The target was CoA-binding protein, with this sequence: MKNLDQQNTIKEILAKCETIAVVGFSRRQTRAGYYVPAYLHEHGYRIIPVNPYLDEALGVKAYSDLISIPDPVDLVLLFQRSEKVPPFVDQAIEIGAKALWMQSGIYNEAAAAEARSAGLDVVMNACMMVEHRRWVVYR

The starting design was a 65-residue minibinder: DEEGDEEEAELLAELEVMLMFLEDFMKILRRLLRNGTREDVEEFTRNFMEQMAREFGFAFEEDEQ

In silico complex, binder last:
């Protein structure tokens, strides 16, 4: 969509966000919903797995939903199909997240507009692992 | 020449990003070869290669010199 604006938003998120709630965290190491947050965990981000079918992942407690997380969340990272995104916008706003990131292949323009209207930074259709590698190299 | 230096630096930086991403792939693949099934290896390889293509525009046709 707005590639230059999104690139700036990506850089700000990578530099400033510390705690990431990962919605749709996958138990399967073969899936991006596992290996992307595992990469981020290894590179200094605090990962909070969100999946109603997991009790823990990456050696940390998993939560069944965003609302039940007791800690502050900077970024909500979504591994959910594009049509499932809107309820998570409402939840991200409710918990006070600063940003919403829709992974590769996931985008919802209406949801993004709602999140931005509430003051959140939004990234769509981008892989946070690749963008982190790029951000480190280009610095 | 500063303009040429910037273009070369950008190319080298993108190549480095791609190589680092491939290293990530190799690490996971080695783990799956030790502890996973053939289906795990095939699924991971396909998913990762699709992601590589999406992120870098990489296609096998680029090997045609």
């Amino acid at each position: 969509m707005k590639n230059l604006d999104q690139q700036n938003t990506i850089k700000e998120i990578l530099a400033k966000c510390e705690t990431i709630a990962v919605v749709g965290f996958s138990r399967r190491q073969t899936r991006a919903g596992y290996y992307v947050p595992a990469y981020l965990h290894e590179h200094g981000y605090r990962i909070i797995p969100v999946n109603p079918y997991l009790d823990e992942a990456l050696g940390v407690k998993a939560y069944s939903d965003l609302i039940s997380i007791p800690d502050p969340v900077d970024l909500v990272l979504l591994f959910q199909r594009s049509e499932k995104v809107p309820p998570f916008v409402d939840q991200a706003i409710e918990i006070g997240a600063k940003a919403l990131w829709m992974q590769s292949g996931i985008y919802n323009e209406a949801a993004a507009a709602e999140a931005r209207s509430a003051g959140l930074d939004v990234v769509m259709n981008a892989c946070m692992m690749v963008e982190h590698r790029r951000w480190v190299v280009y610095r | 020449d500063e303009e040429g230096d910037e273009e070369e630096a950008e190319l080298l930086a993108e190549l480095e990003v791609m190589l680092m991403f491939l290293e990530d792939f190799m690490k996971i693949l080695r783990r799956l070869l030790r502890n996973g099934t053939r289906e795990d290896v095939e699924e991971f390889t396909r998913n990762f290669m699709e992601q590589m293509a999406r992120e870098f525009g990489f296609a096998f046709e680029e090997d045609e010199q």

Every structure and binding outcome here was computed rather than measured.

Trial 1 changed binder Gln51 to His. In the second helix, the glutamine had hydrogen-bonded to target Tyr35 and rested against Cys127. With this mutation in the binder, predicted affinity rose, and the variant became the working design. His51 kept both interactions and also packed against Tyr35, although binder Phe56 lost contact with target Val130. The ring probably offered the tyrosine a broader surface while preserving the hydrogen bond.

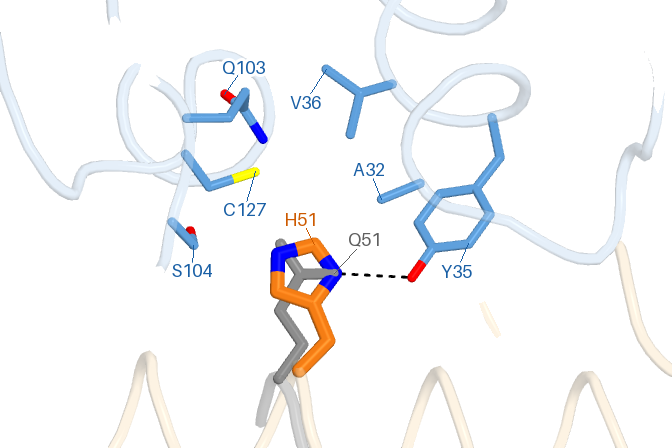
Gln51 to His near target Tyr35 and Cys127, with the old side chain gray, the new one orange and target residues blue. Each close-up shows one of several predicted models, with close polar atoms joined by dashes; only those that persist from model to model count as bonds in the text.

Trial 2 combined binder Ala13 to Val, Glu16 to Asn and Glu64 to Ser. In the first helix, Ala13 had touched target Tyr138 and Glu16 target Val137, while loop residue Glu64 had no steady partner. The variant was expected to bind less tightly than the working design and was dropped. Val13 and Asn16 both met Tyr138, but binder Glu14 lost its hydrogen bond to that tyrosine. Valine and asparagine both suit helices poorly, which may have contributed.

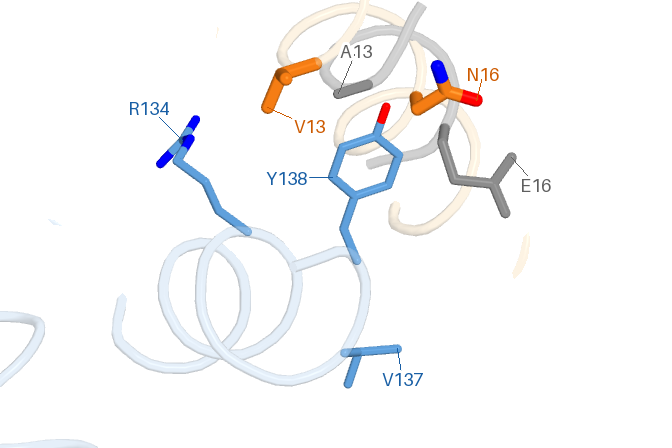
Ala13 to Val and Glu16 to Asn beside target Arg134, Val137 and Tyr138.

Trial 3 changed Ala13 to Leu and Phe25 to Met in the binder's first helix. Only the alanine had steadily touched the target, at Tyr138. As far as predicted binding went, the pair was beneficial and was carried forward. Leu13 reached target Val137 as well as Tyr138, Met25 settled against target Tyr35 and Met129, and binder Phe56 regained target Val130. Both mutations added hydrophobic contact, so this trial alone could not apportion credit.

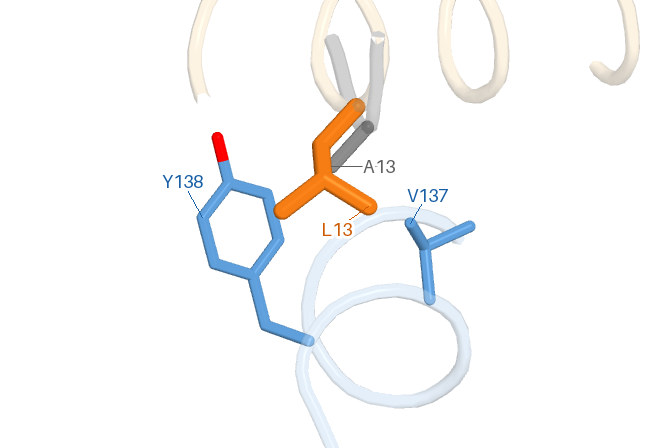
Ala13 to Leu beside target Val137 and Tyr138.

Trial 4 made three mutations in the binder's first helix: Asp5 to Ser, Leu12 to Ile and Met20 to Gly. Only Met20 had a steady contact, with target Arg133. Predicted affinity stayed about the same, and none was kept. The Gly20 backbone hydrogen-bonded to Arg133 and binder Asp40 formed a salt bridge with target Arg28, while binder Phe56 left target Val130. Gains and losses may have cancelled.

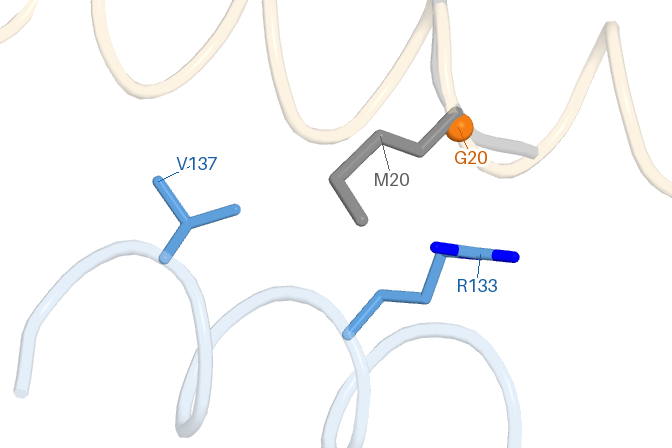
Met20 to Gly near target Arg133 and Val137.

Trial 5 returned binder Leu13 to Ala, trimming a side chain that had lain against target Val137 and Tyr138. In models of the complex, the variant bound about as favorably as the working design, which retained leucine. Ala13 touched only Tyr138. This pointed to Met25 as the source of the gain in trial 3, probably because its flexible chain fitted against target Tyr35 and Met129.

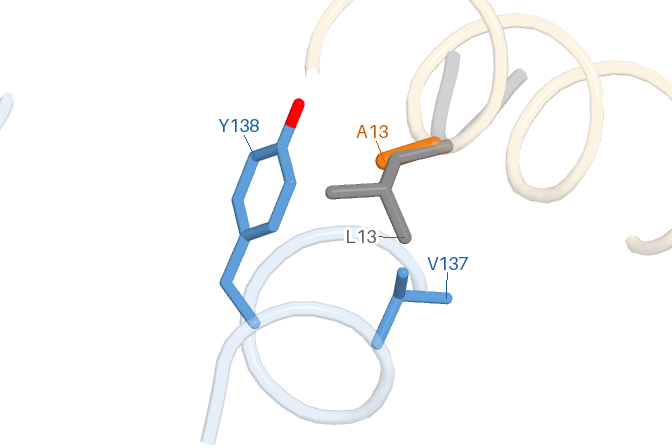
Leu13 to Ala with target Val137 and Tyr138.

Trial 6 altered the binder by Val17 to Trp, at a first-helix position that had nestled against target Arg134 and Val137. Its predicted grip was greatly loosened, and valine stayed. The complex could not be modelled with confidence, so new contacts were unknown. The large indole ring plausibly did not fit between the binder and target helices.

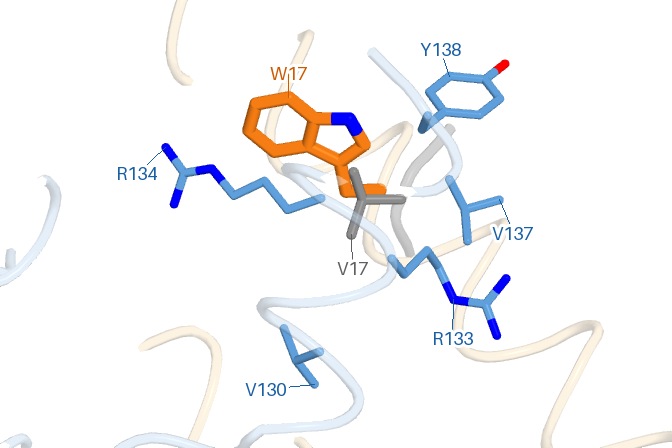
Val17 to Trp among target Arg133, Arg134 and Val137.

Trial 7 paired binder Phe21 to Met with Arg54 to Pro. Phe21 had covered target Met129 and Val130, and Arg54 had leaned on the target loop at Ser104 and Gly105. When both went into the binder, predicted affinity fell, and neither was kept. Met21 held the old contacts and added target Arg133, but Pro54 had no steady partner. Binder Met25 lost its packing, and binder His51 its hydrogen bond. Proline may have distorted the second helix, though losing the aromatic ring could also have mattered.

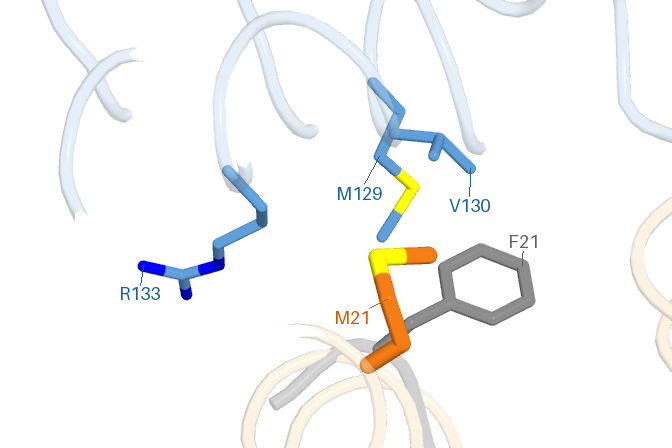
Phe21 to Met near target Met129, Val130 and Arg133.

Trial 8 changed binder Asp24 to Asn and Asp40 to Asn. Asp24, in the first helix, had touched target Met129 and formed a salt bridge with Arg133, while Asp40, in the second, had only grazed target Thr30. The variant was expected to bind far less tightly and was discarded. No reliable arrangement of the complex emerged. Losing the charge opposite Arg133 seemed the likelier cause, but it was not tested alone.

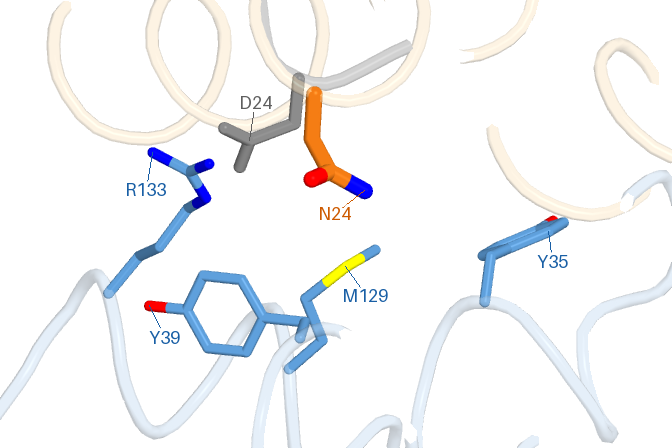
Asp24 to Asn near target Tyr35, Met129 and Arg133.

Trial 9 combined binder Glu14 to Arg, Val17 to Glu and Glu43 to Ile. Glu14 had paired with target Arg134 and hydrogen-bonded to Tyr138, and Val17 had touched target Arg134 and Val137. Glu43, in the second helix, had held a target loop through Arg28, Thr30 and Arg31. For predicted binding, the set was severely detrimental and was rejected. The binder's placement became uncertain. Removing acids that faced arginines and putting a charge at a packing position were both plausible causes.

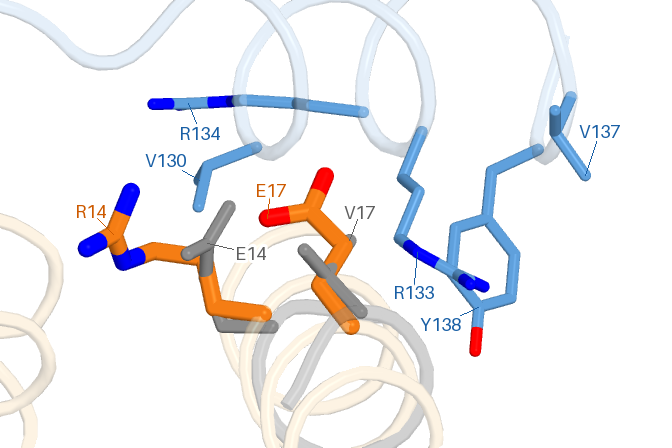
Val17 to Glu and Glu14 to Arg beside target Arg134, Val137 and Tyr138.

Trial 10 changed Glu55 to Leu in the binder's second helix, where the glutamate had hydrogen-bonded to target Ser104 and lain against Cys127 and Val130. Predicted affinity went down sharply, so glutamate remained. Leu55 preserved the packing but could not make the hydrogen bond. Binder His51 bonded to Ser104 instead, and binder Glu14 lost its hold on target Tyr138. Position 55 apparently needed a polar tip as well as a carbon chain.

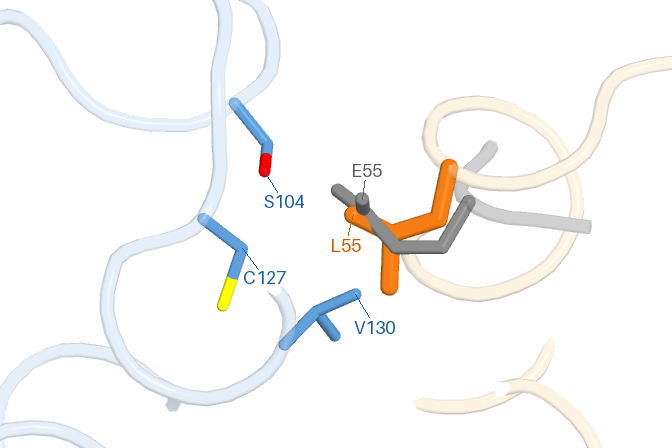
Glu55 to Leu with target Ser104, Cys127 and Val130.

Trial 11 changed binder Val17 to Ile, adding one carbon where valine had met target Arg134 and Val137. In the modelled complex, the variant bound less favorably than the working design and was set aside. Ile17 kept only Arg134, and binder Glu16 also lost Val137. Even this much extra bulk may have nudged the helices apart.

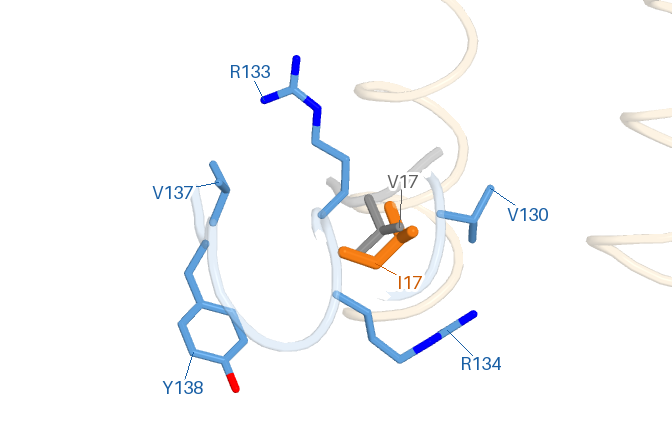
Val17 to Ile among target Arg133, Arg134 and Val137.

Trial 12 altered the binder by Glu14 to Asp and His51 to Met. Glu14 had engaged target Arg134 and Tyr138, and His51 had both packed against and hydrogen-bonded to target Tyr35. The computed grip became much looser, and neither mutation was retained. There was no trustworthy structure to inspect. Aspartate may have been too short for its partners, and methionine was unlikely to replace the histidine's hydrogen bond, but the effects could not be separated.

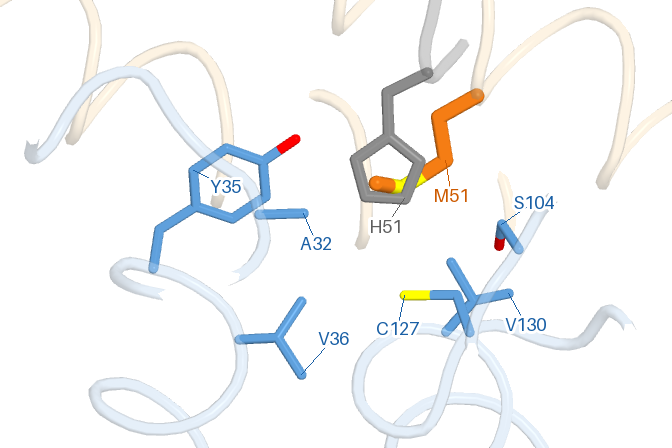
His51 to Met near target Tyr35, Ser104 and Cys127.

Trial 13 combined binder Leu32 to His, Glu55 to Tyr and Phe56 to Met. Leu32 had brushed target Thr30, Glu55 had contacted target Ser104, Cys127 and Val130, and Phe56 had shared Val130. With these mutations in place, predicted affinity fell steeply, and all were dropped. The prediction settled on no dependable binding position. The loss agreed with trial 10 on the value of Glu55, though the other mutations could have contributed.

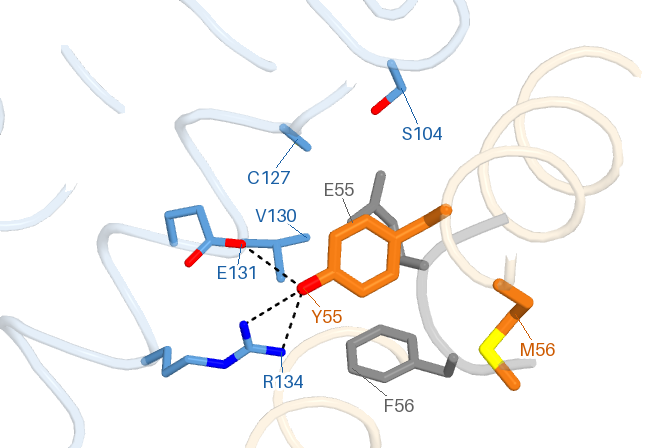
Glu55 to Tyr and Phe56 to Met near target Ser104, Cys127 and Val130.

Trial 14 changed binder Leu13 to Val at its contact with target Val137 and Tyr138. The variant was expected to bind far less tightly than the working design, and leucine stayed. The model was too uncertain for contacts to explain this. Since the smaller alanine had been tolerated, lost bulk was an unlikely cause. Valine's branching next to the backbone may have strained the helix, which would also fit trial 2.

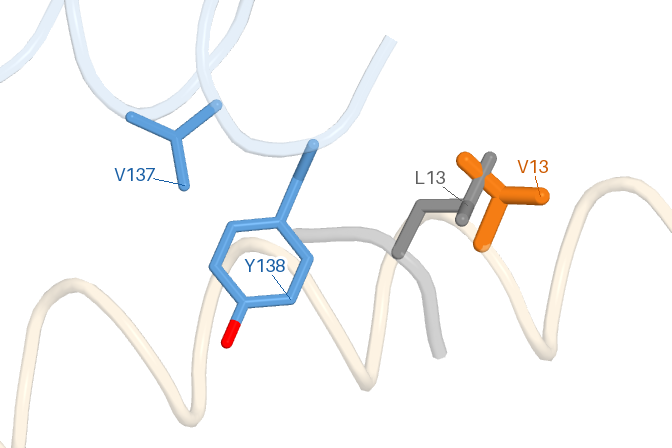
Leu13 to Val beside target Val137 and Tyr138.

Trial 15 combined binder Glu10 to Tyr, Met20 to Leu and Glu43 to Arg. Glu10 had skimmed target Tyr138, Met20 had rested on target Arg133, and Glu43 had formed salt bridges with target Arg28 and Arg31. In terms of computed binding, the combination was strongly detrimental and was not adopted. No convincing complex formed. Repulsion between the new arginine and the target's positively charged loop was a reasonable but unisolated explanation.

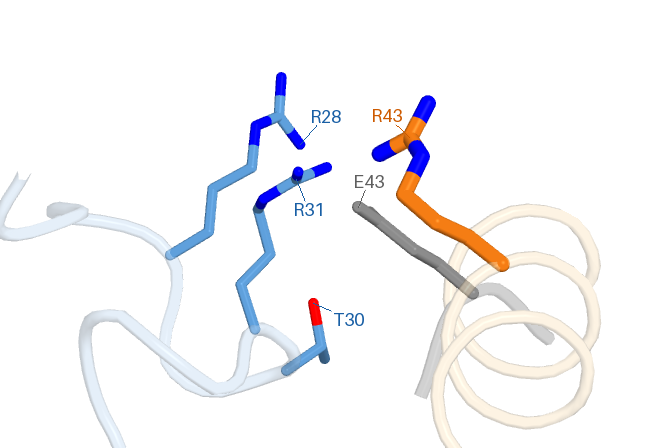
Glu43 to Arg facing target Arg28, Thr30 and Arg31.

Trial 16 changed binder Val17 to Leu, Glu43 to Leu and Phe44 to Leu. Val17 had touched target Arg134 and Val137, Glu43 target Arg28, Thr30 and Arg31, and Phe44 target Thr30 and Tyr35. Predicted affinity went far down, leaving the working design unchanged. New contacts could not be read reliably. Crowding at position 17, lost salt bridges and lost aromatic packing could each have played a part.

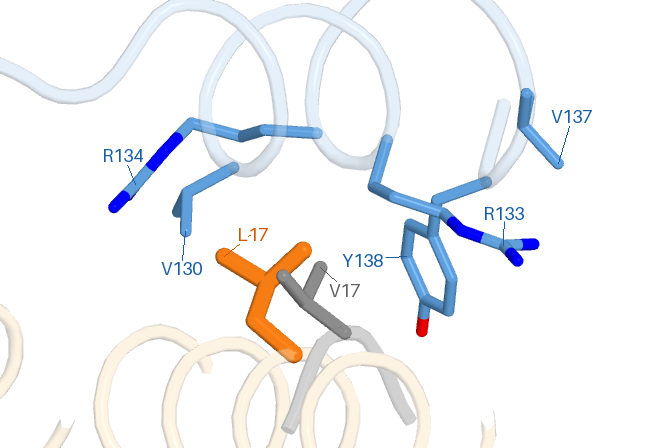
Val17 to Leu among target Arg133, Arg134 and Val137.

Trial 17 combined binder Glu16 to His, Lys27 to Arg and Phe48 to Met. Only Glu16 had a steady contact, with target Val137. In models of the complex, the variant bound more favorably and became the working design. His16 and Met48 had no lasting target partners, Arg27 sat near the like-charged target Arg133, and binder Leu13 and Glu14 lost contact with target Val137 and Tyr138, respectively. These contacts did not explain the gain, and no single mutation could be credited.

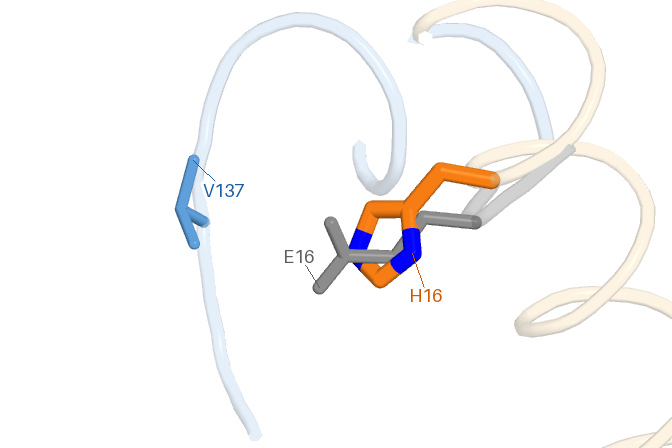
Glu16 to His beside target Val137.

The best design overall came from trial 17 and carried Ala13 to Leu, Glu16 to His, Phe25 to Met, Lys27 to Arg, Phe48 to Met and Gln51 to His. It was predicted to bind far better than the start, through a confidently modelled interface. Its sequence was: DEEGDEEEAELLLELHVMLMFLEDMMRILRRLLRNGTREDVEEFTRNMMEHMAREFGFAFEEDEQ

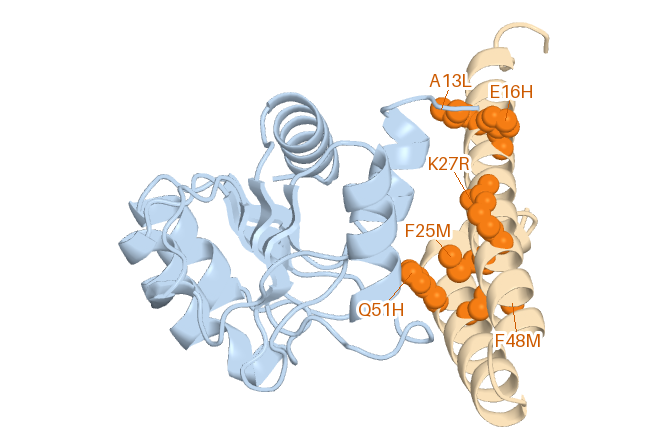
The whole final complex, with the target pale blue, the binder pale orange and side chains that differ from the start as orange spheres.

The predictions favored a binder that met the target's arginines with acids: Glu14 opposite Arg134, Asp24 opposite Arg133, and Glu43 opposite Arg28 and Arg31. Every variant that changed one fared far worse, though always alongside other mutations. Between these, the favored design set hydrophobic Phe21, Met25, Ile28, Phe44 and Phe56 against the surface formed by target Tyr35, Met129 and Val130. The models also preferred side chains that could both pack and hydrogen-bond, with binder His51 at target Tyr35 and binder Glu55 reaching past target Cys127 and Val130 to Ser104.

Binder position 17 did best with a compact valine, and position 13 accepted alanine or leucine. Single mutations argued against larger residues at 17, valine at 13 and a purely hydrophobic residue at 55. Less directly, the predictions also disfavored proline in the second helix and removing or reversing the acidic charges that paired with the target's arginines.